Scientist: The target is a DUF2917 domain-containing protein from Caenimonas sedimenti: MLRPMESINVKPNVTRWFAVNLAEGATEELPPAEGRMVVHCRTGALWITHDGDPRDVILDENESYLVDRRDRMMVHALRGSGLEIEVGAG

The starting antibody Fv, numbered sequentially along each chain, is: VH: QVQLKESGPDLVQPSQTLSLTCTVSGFSLTSRAVHWVRQPPGKGLEWVGTLFIDGKTSYNSALKSRLSISRDTSKNQVFLKLSSLETEDTAMYYCTRSSANTEYYTKMLYWGQGTSVTVSS VL: DIQMTQTTSSLSASLGDRVTFSCRASQDIDGYLNWYQQKPDGTVKLLIFYASSLQSGVPSRFSGSGSGTDYSLTIANLEQEDFATYFCQQWSDNTATFGSGTKLEIK

Modelled complex:
Amino acid sequence: MLRPMESINVKPNVTRWFAVNLAEGATEELPPAEGRMVVHCRTGALWITHDGDPRDVILDENESYLVDRRDRMMVHALRGSGLEIEVGAG
Amino acid sequence: QVQLKESGPDLVQPSQTLSLTCTVSGFSLTSRAVHWVRQPPGKGLEWVGTLFIDGKTSYNSALKSRLSISRDTSKNQVFLKLSSLETEDTAMYYCTRSSANTEYYTKMLYWGQGTSVTVSS
Amino acid sequence: DIQMTQTTSSLSASLGDRVTFSCRASQDIDGYLNWYQQKPDGTVKLLIFYASSLQSGVPSRFSGSGSGTDYSLTIANLEQEDFATYFCQQWSDNTATFGSGTKLEIK
Repeated sequence: MLRPMESINVKPNVTRWFAVNLAEGATEELPPAEGRMVVHCRTGALWITHDGDPRDVILDENESYLVDRRDRMMVHALRGSGLEIEVGAG
Repeated sequence: QVQLKESGPDLVQPSQTLSLTCTVSGFSLTSRAVHWVRQPPGKGLEWVGTLFIDGKTSYNSALKSRLSISRDTSKNQVFLKLSSLETEDTAMYYCTRSSANTEYYTKMLYWGQGTSVTVSS
Repeated sequence: DIQMTQTTSSLSASLGDRVTFSCRASQDIDGYLNWYQQKPDGTVKLLIFYASSLQSGVPSRFSGSGSGTDYSLTIANLEQEDFATYFCQQWSDNTATFGSGTKLEIK
């Protein structure tokens, strides 16, 4: 489960970070966030898709994707990959 | 390994056409956009134009009437043609590449070393 | 056309200082703003994208903030390598516009 949620009722502009490691060939669903979401490919290579979006987003090492849709997002590791997910208010 | 290298003449005359080549490696021109950026001596960076992954272009409005950007995908080359040169076109010319393959983003992650062009009679 | 204004052309600071660079857009750009560093040898490096996201490999002493028309880049704990020129750049509608740059000089 994502942990973008804060424990308080006030919604300050707080950025949260999640680190994920994916083995080559692994696919994971990333749930949408209410605000800003950026996927950083730190090592490896990622293939990202959204339901209903004909684009394929391809990230090589050190590249990043500013998530621009709220549709279901799938992340596939083209090589063993380390990624970080930045979530914050938009 | 992503690399971009600019090449072309270092001295050209006013009224002539500048022809520059950006040779890329480590990616396909159909997977990432390439940008041209220039910097006159002692001045700031100026975006010249962008070649998108589908072959479409977008140009700086101040240069648009004199500017053509094209590619040869089989040779991994992007071309800049700037006609009717003026001394104000003297600059370092860089080619750069987008971070992600999406067309929306003109953030320039990879930069070539630049090539110096002087427009002088 | 969107104009990007960096009013300050140069700043002086010492090692260890905190400095802030300002950038203003002629209209609301909704955070579509990047920051670049240009070293004296001419090499250019992306630091911050989308106002506040740090590019991979960029030290955490760099941070970006702002919204609407007003944006800032902050460097904490200045190091020798940070003395360079800093450019903001908006990106929208398949176009780009740079600010004029602010040079950071050693005091």

Where do they meet?

Colleague: Mostly on target strands, around R36 to R42 and V57 to L66. Heavy-chain CDR-H3 runs along the latter stretch, heavy-chain arginines pair with target D60 and E63, and light-chain CDR-L2 reaches target R36, R42 and N62. All structures and binding changes here are computed, with no measurement to confirm them.

Scientist: What is the expected outcome of heavy-chain S99R, in CDR-H3?

Colleague: Probably much weaker binding. Serine hydrogen-bonds to the backbone of target S64, while the arginine design has no reliable pose. The long side chain may not fit so close to the strand.

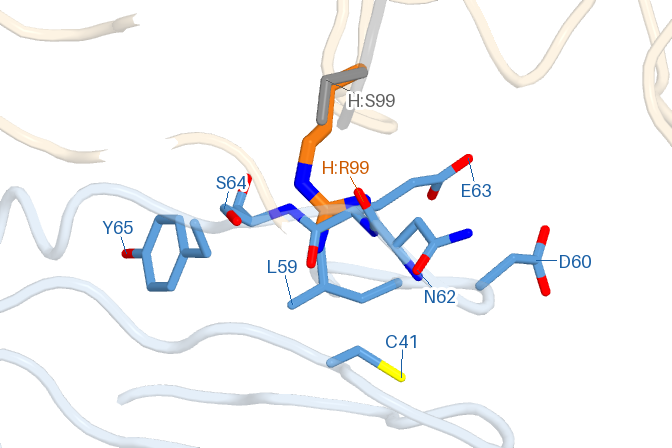
Heavy-chain S99R overlaid on the earlier pose near target E63 and S64, with the old side chain gray, the new orange and the target blue. The close-ups each come from a single predicted structure, whose polar contacts are dashed; some don't hold up in repeat predictions, and the text doesn't count them.

Scientist: Does the antibody bind better with neighboring heavy-chain A100G?

Colleague: Yes, it is predicted to. Alanine only grazes target L59 and S64, whereas glycine's backbone hydrogen-bonds to E63. Heavy-chain Y104 and K107 and light-chain S52 also gain contacts, perhaps because removing the methyl lets the loop settle. This becomes the baseline.

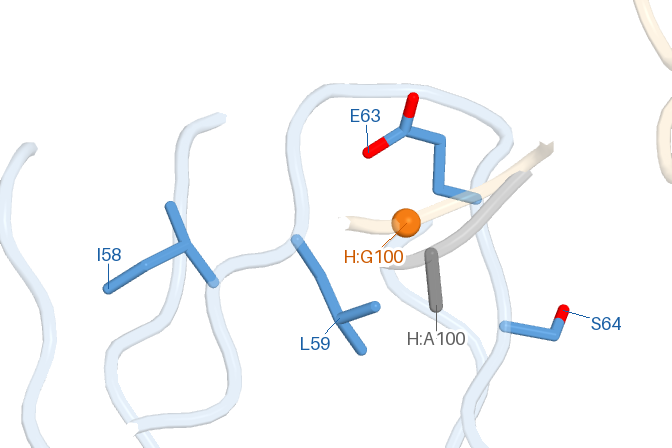
Heavy-chain A100G with target L59, E63 and S64.

Scientist: What's the outcome of heavy-chain T102D, further along that loop?

Colleague: A predicted improvement, so it carries forward. Threonine packs against target V57; aspartate instead meets Y65 and forms a salt bridge with R55. That pairing apparently outweighs the nearby negative charge of target D68 and heavy-chain Y104's lost packing there.

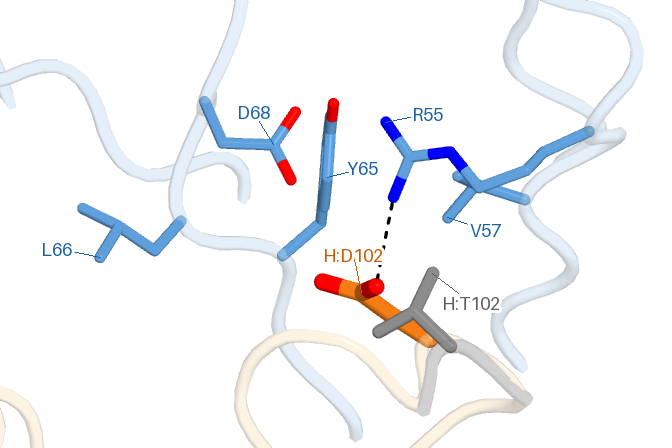
Heavy-chain T102D with target R55, V57, Y65 and D68.

Scientist: What should we expect from heavy-chain S58Y, in CDR-H2?

Colleague: Probably diminished binding, so the baseline stays. Neither residue consistently touches the target. Packing against target Y65 and L66 is lost elsewhere, but the contacts don't reveal why.

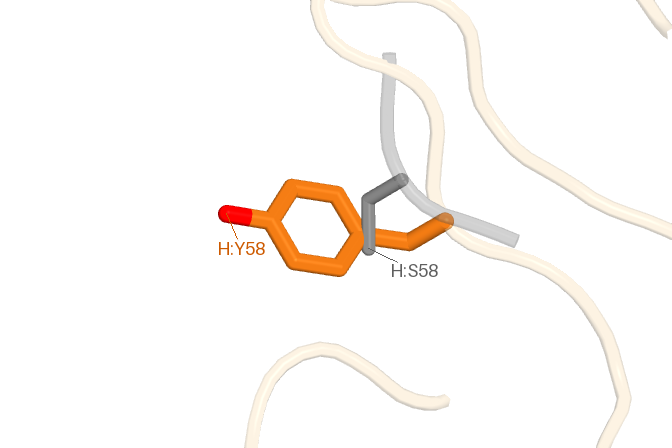
Heavy-chain S58Y, with no target residue close enough to draw.

Scientist: Is binding better with heavy-chain Y105D, in CDR-H3?

Colleague: No, it is modelled as far worse. Tyrosine rests against target L66, while aspartate finds no stable partner. Heavy-chain D102 and light-chain Y32 lose packing too. A short, charged side chain seems ill suited beside that leucine.

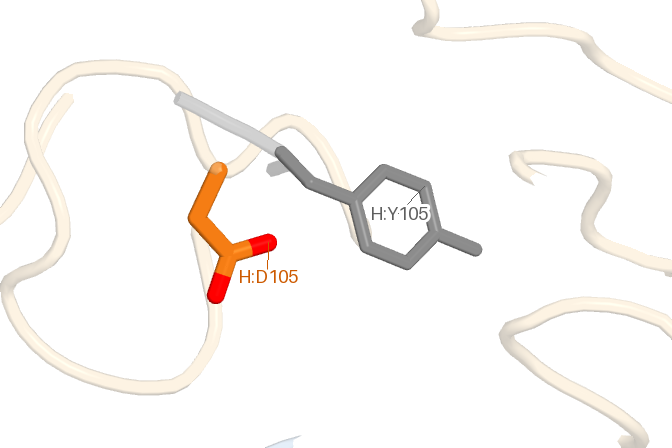
Heavy-chain Y105D, with the old binder overlaid on the new pose and no target residue in range.

Scientist: What's the outcome of light-chain Y32L, in CDR-L1?

Colleague: No meaningful shift is predicted, and tyrosine stays. Its ring packs against target L66, which leucine only brushes, while heavy-chain K107 gains a hydrogen bond to S64. The ring's contact may be minor, or offset by that gain.

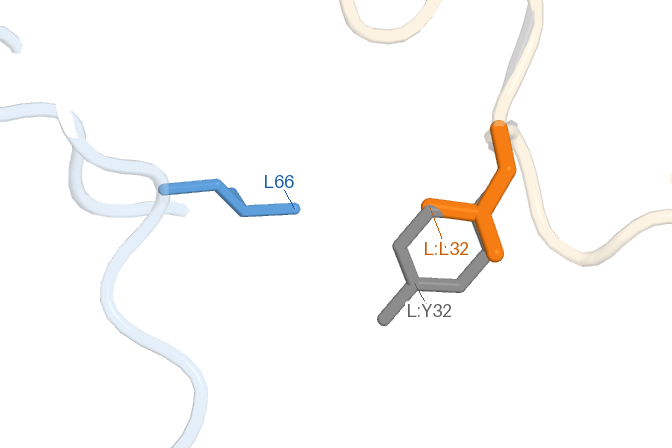
Light-chain Y32L with target L66.

Scientist: What is expected from heavy-chain S28Y, S99N and K107I together with light-chain A96L?

Colleague: Probably improved binding, and all four enter the baseline. In CDR-H3, asparagine keeps serine's hydrogen bond to the target S64 backbone and adds packing against E63. Isoleucine trades lysine's bond to that backbone for packing against L66.

Light-chain F49 and W91 also reach target L66, and light-chain Y50 reaches V38, although heavy-chain D102 and light-chain Y32 lose packing. Heavy-chain position 28 in CDR-H1 and light-chain position 96 in CDR-L3 make no lasting contact before or after. Better hydrophobic burial is plausible, but no single mutation can take the credit.

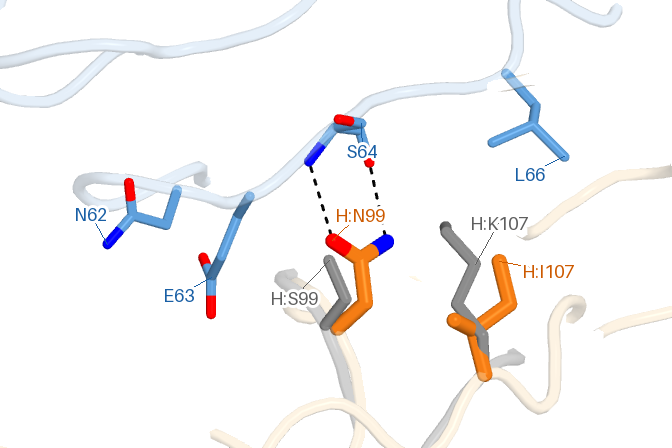
Heavy-chain S99N and K107I with target E63, S64 and L66.

Scientist: Does it bind better with heavy-chain N99D and Y105F plus light-chain Y50H and L54Q?

Colleague: No, the prediction is far worse, without a trustworthy pose. In the baseline, heavy-chain Y105 touches target L66 and D68. In CDR-L2, light-chain Y50 covers target R36, V38 and L66, while L54 skims H40. Heavy-chain D99 might repel target E63, but this design cannot separate the causes.

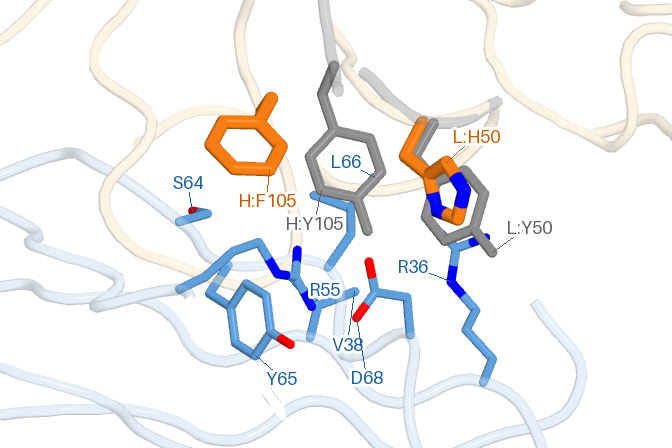
Light-chain Y50H and heavy-chain Y105F overlaid on the earlier pose near target R36, V38, L66 and D68.

Scientist: What's the outcome of heavy-chain R97Y, at the base of CDR-H3?

Colleague: A large predicted reduction. Tyrosine hydrogen-bonds to target E63 and packs against it, but arginine's salt bridge is gone. Heavy-chain G100 also loses E63, and N101 loses I58. The charge pair seems to anchor the loop.

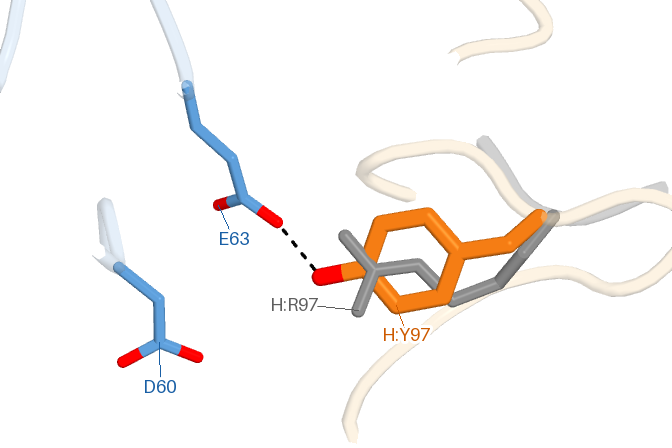
Heavy-chain R97Y with target D60 and E63.

Scientist: What is expected from heavy-chain L109Q, at the loop's other end?

Colleague: Probably much diminished binding. Leucine hardly contacts target N62 and E63. Glutamine bonds to the N62 backbone, and light-chain S56 gains a bond to N62 as well. However, light-chain Q55 loses its bond to that backbone and F49 loses target V38. The new bonds may come at the cost of light-chain positioning.

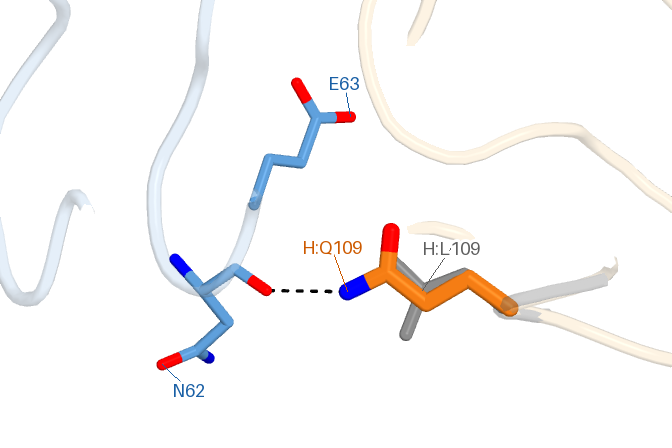
Heavy-chain L109Q with target N62 and E63.

Scientist: Is binding better with heavy-chain N99A and L109A plus light-chain F49T and Y50W?

Colleague: No, it is computed to be far worse, and the pose is uncertain. Heavy-chain A99 cannot offer a side-chain hydrogen bond. Light-chain T49 removes a framework ring lying across target V38, H40, S64 and L66, while W50 adds bulk next door. Any of the four could contribute.

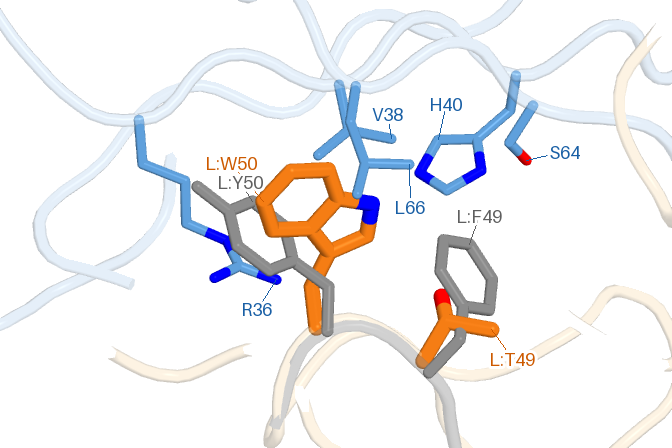
Light-chain Y50W and F49T overlaid on the earlier pose near target R36, V38, H40 and L66.

Scientist: What's the outcome of heavy-chain K56S, in CDR-H2?

Colleague: No meaningful predicted shift, which fits, since neither residue holds a target contact. The baseline keeps lysine.

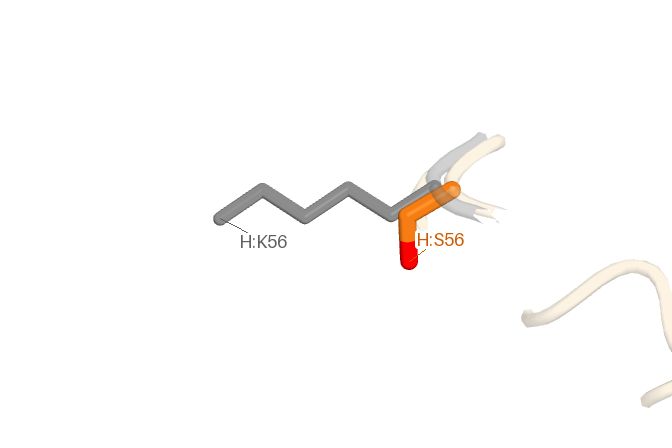
Heavy-chain K56S, with no target residue near enough to show.

Scientist: What should we expect from light-chain Y50D?

Colleague: Probably far weaker binding. Aspartate forms a salt bridge with target R36, but gives up tyrosine's backbone hydrogen bond there and its packing against R36, V38 and L66. Light-chain S52 loses its R36 bond too. One charge pair apparently cannot replace that broad coverage.

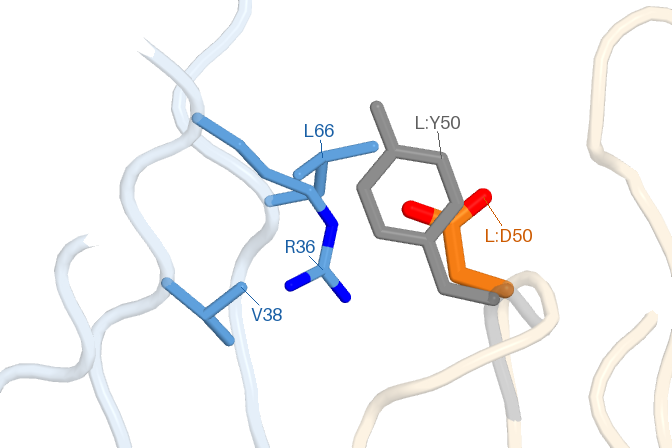
Light-chain Y50D with target R36, V38 and L66.

Scientist: Does it bind better with heavy-chain R32G, R97H and Y104M plus light-chain L54F?

Colleague: No, it is predicted far worse, with no dependable pose. Heavy-chain Y104 and light-chain L54 have only glancing contacts. The likelier cause is losing both arginines, since R32 in CDR-H1 pairs with target D60 and E63, and R97 with E63, though neither mutation is isolated here.

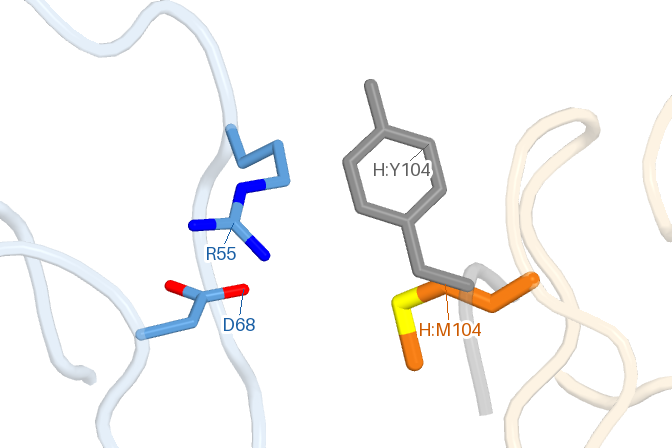
Heavy-chain Y104M overlaid on the earlier pose near target R55 and D68.

Scientist: What's the outcome of heavy-chain Y105F alone?

Colleague: No meaningful shift in the prediction, so tyrosine stays. It packs against target L66 and D68 and hydrogen-bonds to D68 and the L66 backbone, whereas phenylalanine has no persistent contact. Those contacts therefore don't explain why aspartate fares so poorly on an earlier baseline. Perhaps a ring supports the loop, or negative charge is unwelcome.

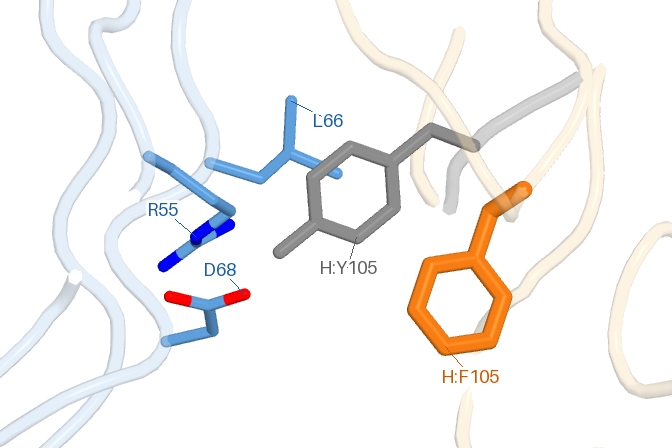
Heavy-chain Y105F with target R55, L66 and D68.

Scientist: Which design is best overall?

Colleague: The one with heavy-chain S28Y, S99N, A100G, T102D and K107I plus light-chain A96L. Its interface is confidently modelled, and it is predicted to bind far better than the start: VH: QVQLKESGPDLVQPSQTLSLTCTVSGFYLTSRAVHWVRQPPGKGLEWVGTLFIDGKTSYNSALKSRLSISRDTSKNQVFLKLSSLETEDTAMYYCTRSNGNDEYYTIMLYWGQGTSVTVSS VL: DIQMTQTTSSLSASLGDRVTFSCRASQDIDGYLNWYQQKPDGTVKLLIFYASSLQSGVPSRFSGSGSGTDYSLTIANLEQEDFATYFCQQWSDNTLTFGSGTKLEIK

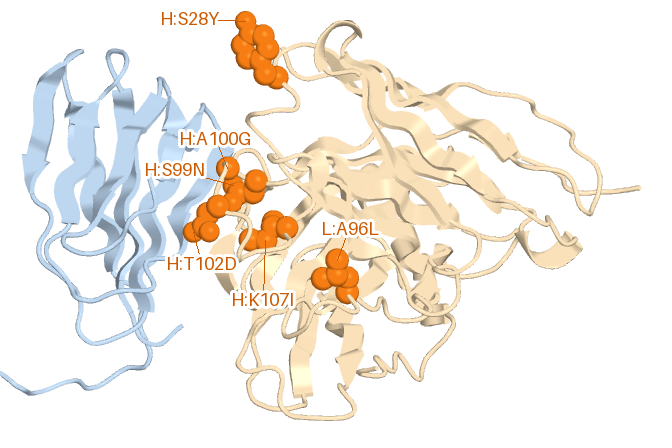
The final complex, with the target pale blue, the binder pale orange and changed side chains as orange spheres.

Scientist: So what does this target want from a binder?

Colleague: The predictions favor heavy-chain arginines at 32 and 97 facing target D60 and E63, and an acid at heavy-chain 102 facing R55. Along the target strand, they favor a compact, neutral hydrogen-bonding residue at heavy-chain 99, glycine at 100, and N101 bonding to the backbone.

Around target V38 and L66, they favor hydrophobic cover from light-chain F49, Y50 and W91 and heavy-chain I107, with an aromatic ring at heavy-chain 105. They disfavor arginine at heavy-chain 99, tyrosine at heavy-chain 58 or 97, glutamine at heavy-chain 109, and aspartate in place of either heavy-chain Y105 or light-chain Y50. A new polar contact appears to help only when it spares the interface around it.